Recognition of a BsuPI domain by a minibinder

The target was a bacterial protein containing an intracellular proteinase inhibitor BsuPI domain. Its site comprised strands and adjoining loops, with hydrophobic side chains set among polar and charged ones. All structures and binding outcomes described here were computed rather than measured.

Target sequence: MIKILPFLMLLIGQTHEGIDFKANKDVVSSKESVCFTIINKSEETVQLPSPHPWYIVDKEGKIIYSPMSIQVIVDLKPNTIKQWCWDQKDGSEVYVKPGQYEVKTHIYISKKKYEMRVEFEIKGE

Starting binder, 66 residues: MPSFYRFLGYLLFVEYNPDEPKKFRVVLAKPIDDDGIYEMETLGSFDDEEEALEYAKEYIKKLENQ

Computed backbone of the complex, before any changes:
């Protein structure tokens, strides 16, 4: 009923109806695994550009970690989810500092690219 | 704001549906491969989140029992 739903989805990081990208916890402890999930409730097959298409940025948008991944398309069929976890180590295997972070990824649906992101916080000890 | 729970190798999450008579829907995600892909199954709707989660945990225990 509300015609502003697409704008609200853009404001909260949603890109396509029926596709969600969420963190398992909004706030994690230092060194606690950070897990996040793409949920495909749509009638479309979601294509991931690789098995690990996500990357972590800090609050300034600097890339903190980007996993190595083979260049193989992964299909995420309707009514399925895909979960990944990050151990809070940067590209040099050093634990990141407490603070605000964001995991970003992109997907394809019918050859159209959609950006997705979710924020989370790492609490200090 | 759904919460994801791991229980006996399955994922569970509860969706809030304010326009439904029973507002908390629990979804079971069964693993279908080694790559962290799961298939969803809606188990039911409940009056509160704790009830939904307890139902799902008992459902999983029955699956693991046979």
């Amino acid at each position: 009923m509300i015609k502003i739903l697409p704008f609200l989805m853009l404001l909260i990081g949603q890109t396509h109806e029926g596709i969600d990208f969420k963190a398992n916890k909004d706030v994690v402890s230092s060194k606690e695994s950070v897990c996040f999930t793409i949920i495909n409730k749509s009638e479309e097959t979601v294509q991931l550009p690789s098995p690990h298409p996500w990357y972590i940025v800090d609050k300034e948008g600097k890339i903190i970690y980007s996993p190595m991944s083979i260049q193989v398309i992964v299909d995420l069929k309707p009514n399925t989810i895909k979960q990944w976890c990050w151990d809070q180590k940067d590209g040099s295997e050093v634990y990141v500092k407490p603070g605000q972070y964001e995991v970003k990824t992109h997907i394809y649906i019918s050859k159209k690219k959609y950006e997705m992101r979710v924020e989370f916080e790492i609490k200090g000890e | 704001m759904p919460s994801f729970y791991r229980f006996l190798g399955y994922l569970l999450f509860v969706e809030y549906n304010p326009d439904e008579p029973k507002k908390f829907r629990v979804v079971l995600a069964k693993p279908i491969d080694d790559d962290g892909i799961y298939e969803m199954e809606t188990l039911g709707s409940f009056d509160d989140e704790e009830e939904a989660l307890e139902y799902a945990k008992e459902y999983i225990k029955k699956l693991e029992n046979q």

Each trial modified the working design, the best binder so far, and was compared with it. Substitutions always refer to the binder.

The first trial, Met40Ala with Ala56Gly, made the binder less sticky in prediction. No reliable complex emerged. Met40, on the fourth strand, had lain against the target's Ile39, Asn79, Thr80 and Ile81, while helical Ala56 had no steady contact. Lost packing or a destabilized helix could have been responsible.

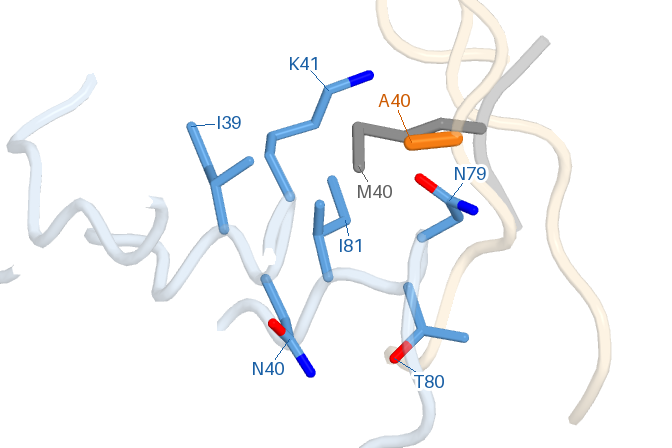
Met40Ala near target Ile39, Asn79, Thr80 and Ile81, with the old side chain gray, the new one orange and target residues blue. Here and below, any dashes link polar atoms that lie close in one sampled model; the description keeps to bonds found in a majority of the models.

With Arg6Asn and Asp35Glu, modelled binding moved neither up nor down, and neither was kept. First-strand position 6 lost its hydrogen bond to the target's Gln83. Loop position 35 still bonded to the target's Lys82, a backbone interaction that either acid could support.

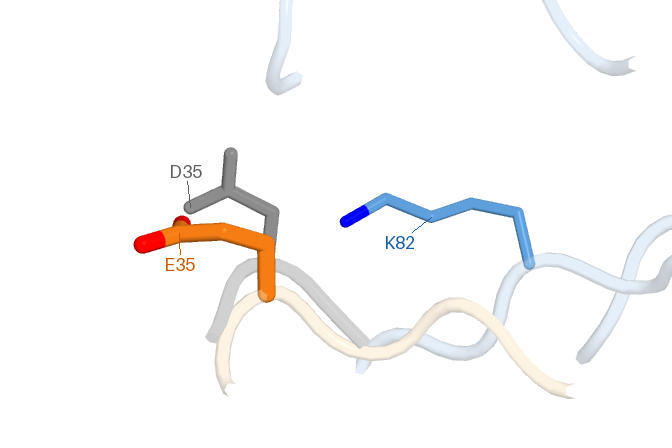
Asp35Glu beside target Lys82.

When Phe4Val and Met40Ala were introduced, the predicted complex was weaker, and the pair was dropped. The binder could not be placed with confidence. Phe4, in the N-terminal loop, had covered the target's Lys22, Asn24, Thr37 and Ile39, so two well-packed side chains had shrunk at once.

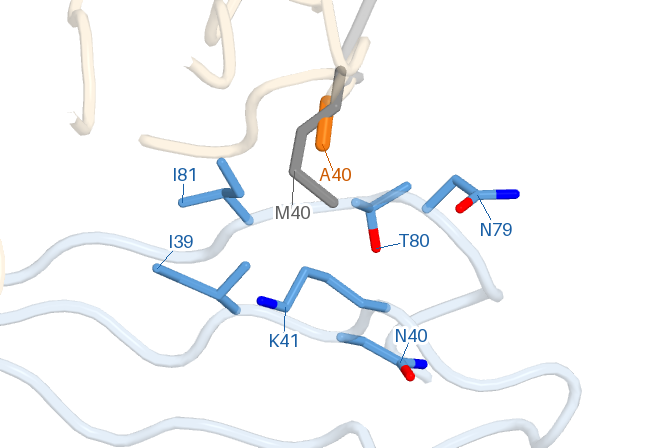
Met40Ala among target Ile39, Lys41, Asn79 and Ile81.

Phe4Tyr with Asp35Glu gave a better predicted binder, which became the working design. Tyr4 packed against the target's Ala23, Asn24 and Thr37 and hydrogen-bonded to Gln83 and the Phe36 backbone, as suited a hydroxyl-bearing ring in polar surroundings. Glu35 kept the backbone bond. Elsewhere, binder Phe13 settled onto target Ile39 and Ile81 as Ala29 and Tyr38 eased off Ile81, and Tyr38 replaced Arg6 in bonding to target Gln83. The new tyrosine offered a plausible explanation but was not tested alone.

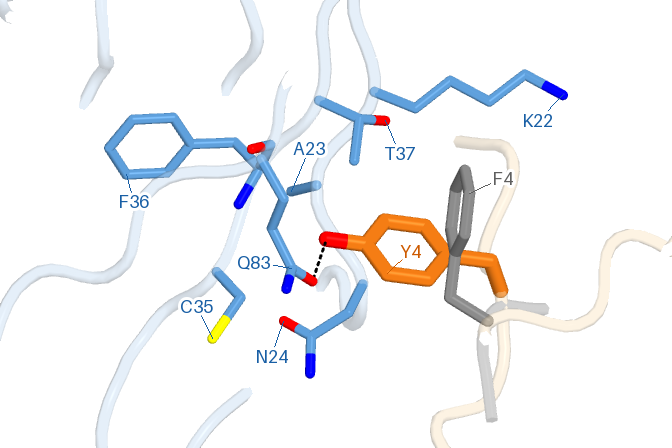
Phe4Tyr among target Ala23, Asn24, Phe36, Thr37 and Gln83.

Glu15Lys with Tyr38Phe left the binder less adhesive in the model and was discarded. The charge reversal on the second strand broke a salt bridge to the target's Lys41. Phe38, on the fourth strand, still paired with the target's Ile81 backbone but lacked a hydroxyl for Gln83. Either loss could have mattered.

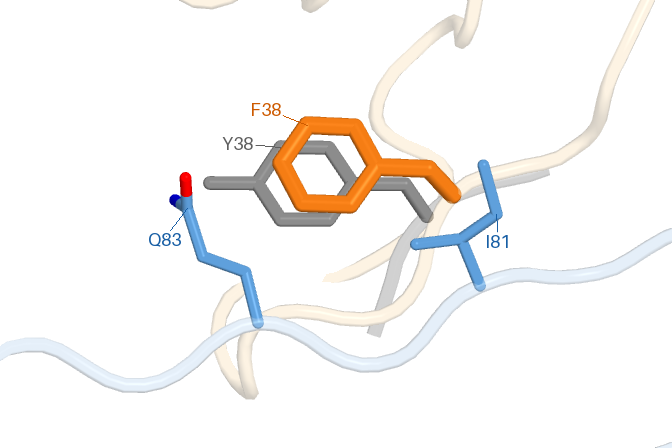
Tyr38Phe beside target Ile81 and Gln83.

After Pro2Val, Arg6Asn and Glu64Leu, computed binding moved upward, and all were carried forward. Val2 rested on the target's Lys25, where proline had by then no steady contact. Binder Met1 gained backbone pairing with target Asp26, and binder Ser3 packed against target Asn24. Asn6 gave up arginine's contact with target Cys35, and helical position 64 stayed off the interface. Removing proline may have freed the terminus to lie along the target.

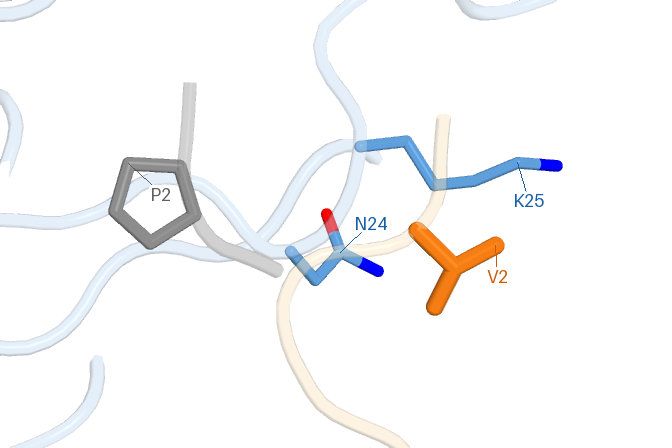
Pro2Val near target Asn24 and Lys25, with the old binder laid onto the new pose.

With Tyr4Val and Leu11Ile, the modelled complex was far weaker, so the working design stood. Val4 retained only the target's Asn24, and the binder's first three residues lost contacts with target Ala23, Lys25 and Asp26. Second-strand Ile11 met target Gln83 as leucine had. This suggested that the ring had helped anchor the whole terminus.

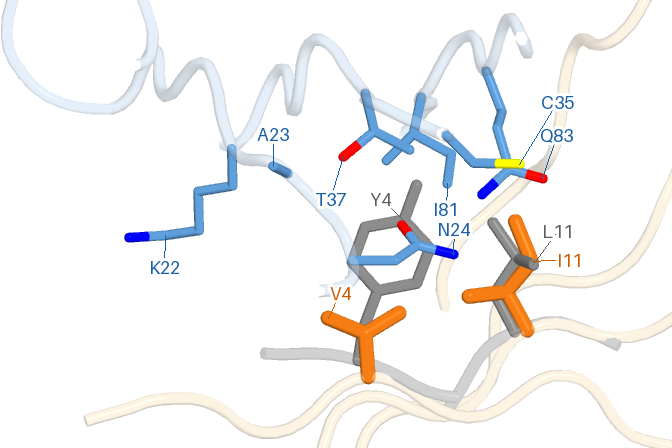
Tyr4Val and Leu11Ile near target Asn24, Thr37, Ile81 and Gln83.

Phe13Val with Val14Thr was predicted to be a far worse binder and was set aside. No dependable pose was found. On the second strand, Phe13 had spanned the target's Ile39 and Ile81, whereas Val14 had no steady contact. Lost hydrophobic cover was a likely cause, although threonine might also have disturbed the fold.

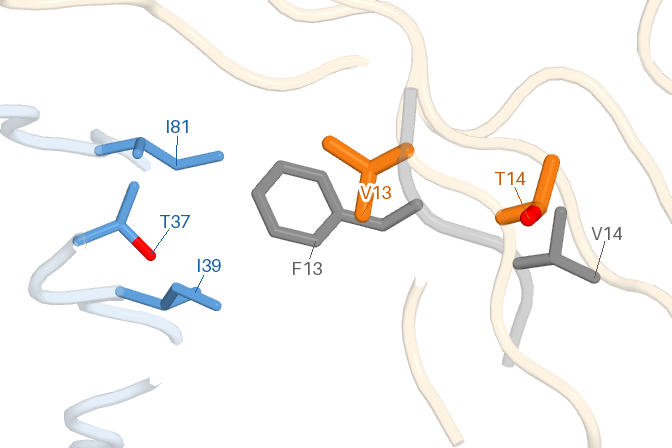
Phe13Val and Val14Thr near target Thr37, Ile39 and Ile81.

Met1Arg, Leu11Met and Ala29Met sharply reduced predicted stickiness and were not retained. The binder's placement became uncertain. Met1 had used its backbone to bond to the target's Asp26, Leu11 had packed on Gln83, and third-strand Ala29 had only grazed Ile81. Crowding by the larger residue at 29 was possible, but the effects could not be separated.

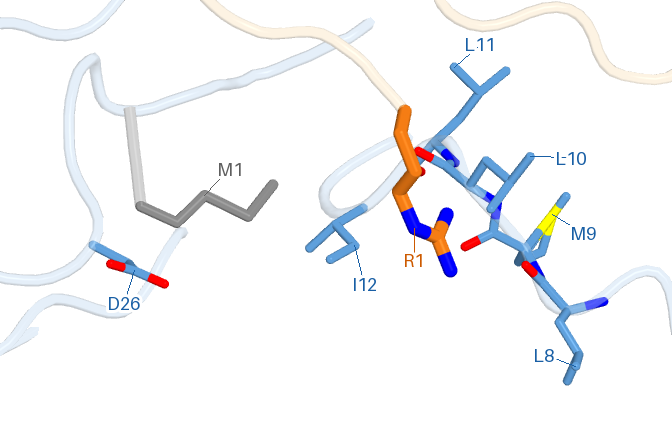
Met1Arg near target Leu8 to Ile12 and Asp26, with the variant laid onto the earlier design's pose.

Following Ser3Gln, Leu11Thr and Tyr38Met, modelled binding fell steeply, and the set was rejected. There was no credible complex to inspect. Ser3 had bonded to the backbones of the target's Ala23 and Asn24, while Leu11 and Tyr38 had both engaged its Gln83. Threonine offered less nonpolar surface than leucine, and methionine had no hydroxyl, so the hold on Gln83 may have suffered.

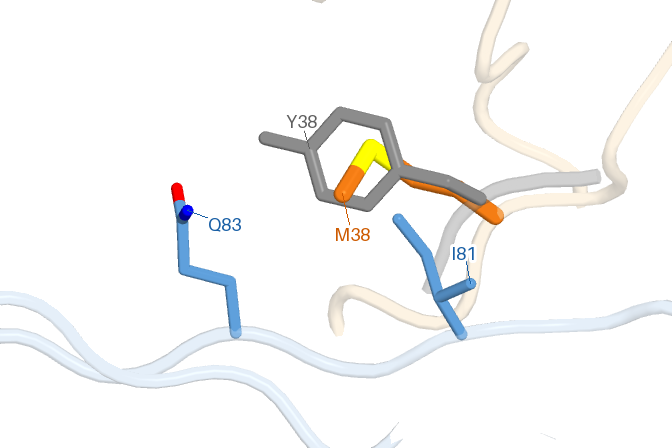
Tyr38Met beside target Ile81 and Gln83.

When Met40Ala was introduced alone, the predicted complex was far weaker, and methionine stayed. Again no pose could be trusted. Alanine could in principle preserve the backbone pairing with the target's Asn79, so the loss pointed to methionine's long, flexible side chain, which had fitted among target Ile39, Lys41, Thr80 and Ile81.

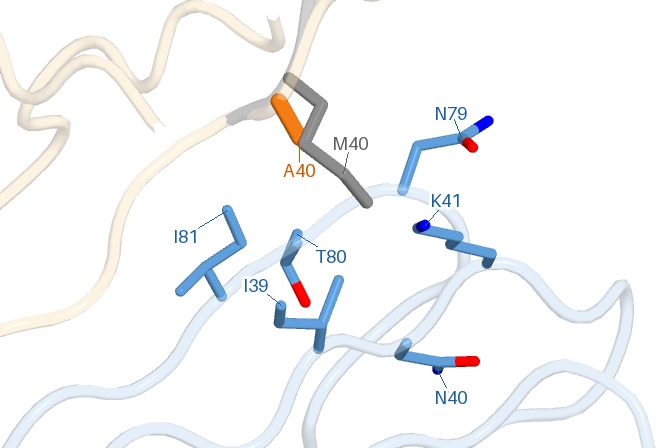
Met40Ala amid target Ile39, Lys41, Asn79, Thr80 and Ile81.

Ser3Lys was expected to bind better and joined the working design. Lysine gave up serine's hydrogen bond to the target's Ala23 but kept the packing and backbone pairing with Asn24. Binder Tyr4 gained contact with target Lys22, and binder Asn6 bonded to target Gln83. Attraction to the target's nearby Asp26 may have helped, though no salt bridge appeared.

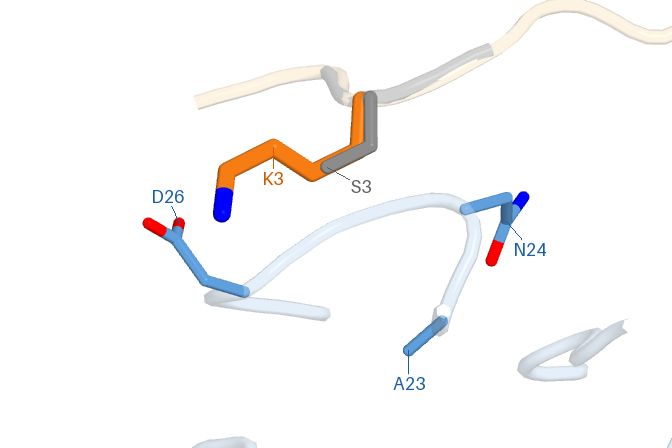
Ser3Lys near target Ala23, Asn24 and Asp26.

Tyr5Arg with Ile60Ala made the binder stickier in prediction, and both were adopted. Neither first-strand position 5 nor helical position 60 touched the target steadily, before or after, and binder Ile37 drew away from target Leu76 and Lys82. The contacts did not explain the gain.

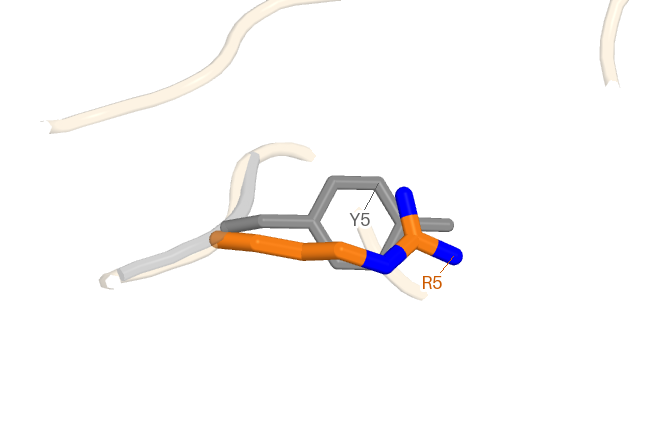
Tyr5Arg, with no target residue close enough to be drawn.

After Tyr4Val, Ile37Asp and Met40Ala, computed binding dropped steeply, and none was kept. On the fourth strand, Asp37 formed a salt bridge with the target's Lys82, which isoleucine had merely brushed. However, Val4 held only target Asn24, and Ala40 only the backbone of target Asn79. The new charge pair evidently could not offset the lost packing and hydrogen bonds.

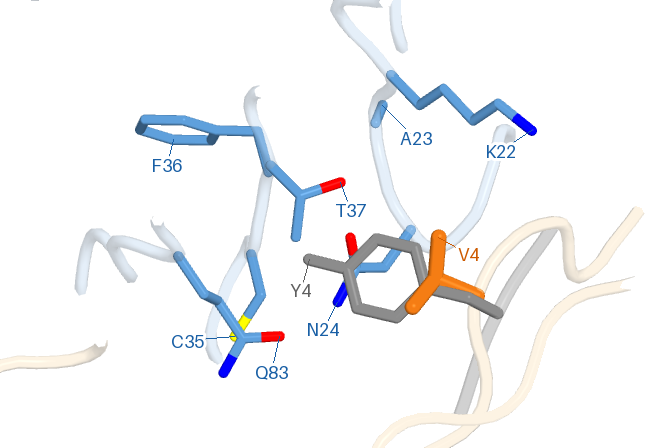
Tyr4Val among target Ala23, Asn24, Phe36, Thr37 and Gln83.

When Tyr4Val and Leu11Ile were tried on this later working design, the modelled complex was far weaker, and both were dropped. Binder Ile11, Ala29 and Tyr38 gained packing on the target's Ile81. Yet Val4 lost tyrosine's hydrogen bonds, and the binder's terminus released target Lys25 and Asp26, echoing the earlier result.

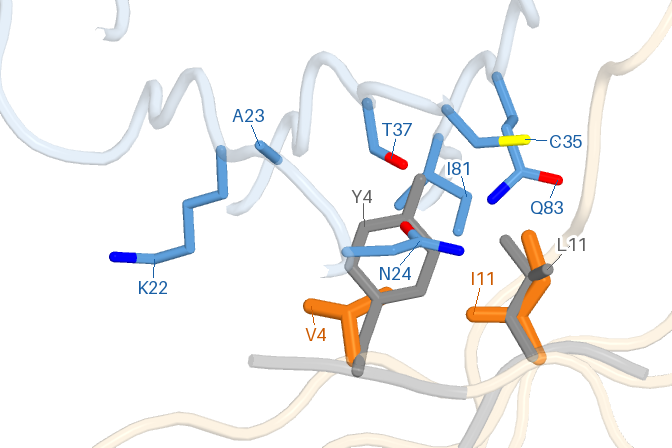
Tyr4Val and Leu11Ile beside target Ala23, Asn24, Ile81 and Gln83.

Phe13Val alone gave a far worse predicted binder, so phenylalanine remained. The model found no convincing pose. Valine was also hydrophobic but was probably too short to cover the target's Ile39 and Ile81. The earlier accompanying change at position 14 had thus not been needed for a large loss.

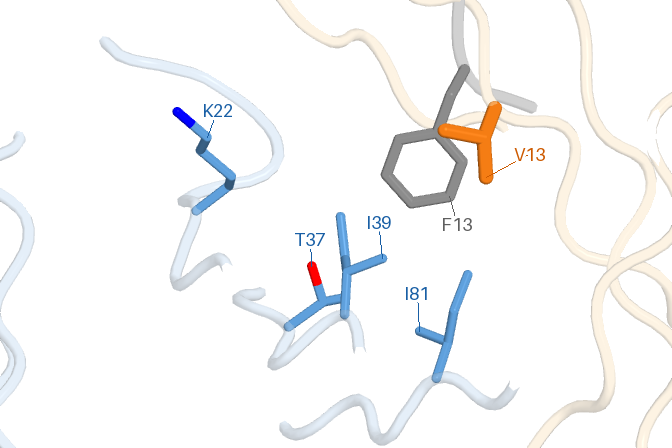
Phe13Val facing target Ile39 and Ile81.

Phe13Val with Glu39Lys left the binder much less sticky in the model and was not adopted. Fourth-strand Lys39 packed on the target's Asn79 and bonded to its Pro78 backbone, where glutamate had made only glancing contact. Val13 scarcely reached target Ile81, however, and the binder's terminus lost target Lys25 and Asp26. The added contacts apparently did not make up for the ring.

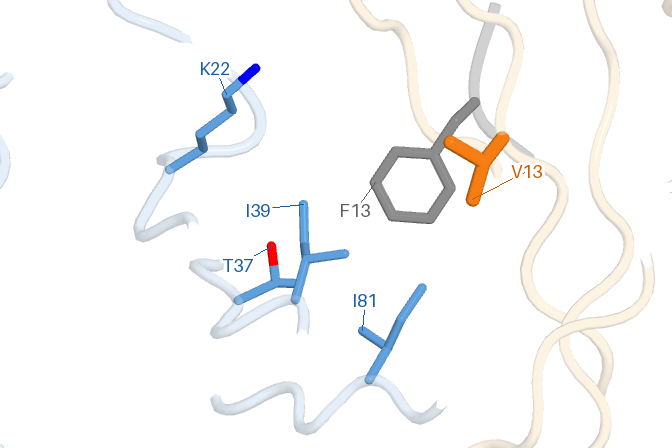
Phe13Val near target Lys22, Thr37, Ile39 and Ile81.

The best design overall carried Pro2Val, Ser3Lys, Phe4Tyr, Tyr5Arg, Arg6Asn, Asp35Glu, Ile60Ala and Glu64Leu. It was predicted to bind far better than the starting design, with a confidently modelled interface.

Final sequence: MVKYRNFLGYLLFVEYNPDEPKKFRVVLAKPIDDEGIYEMETLGSFDDEEEALEYAKEYAKKLLNQ

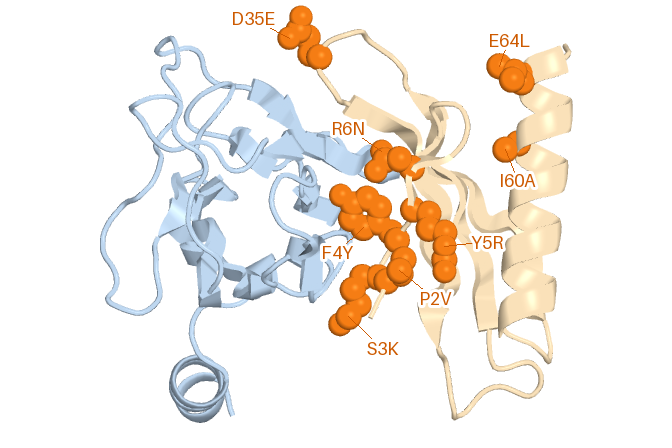
The whole final complex, with the target pale blue, the binder pale orange and side chains differing from the start as orange spheres.

The predictions favored a binder that paired its backbone with two stretches of the target: the N-terminal loop with Asn24 and Asp26, and Gly36, Tyr38 and Met40 with Gln83, Ile81 and Asn79. Large hydrophobic side chains carried the packing, with aromatic Phe13 and flexible Met40 over the target's Ile39 and Ile81. Position 4 was best served by tyrosine, combining packing with hydrogen bonds to target Phe36 and Gln83, and position 3 favored lysine over serine. Valine at 2, leucine at 11, an acid at 15 facing target Lys41 and a hydroxyl at 38 facing target Gln83 were supported only by combined substitutions. The changes to avoid were small side chains at 4, 13 and 40, whose predicted cost was not repaid by new polar contacts at the rim.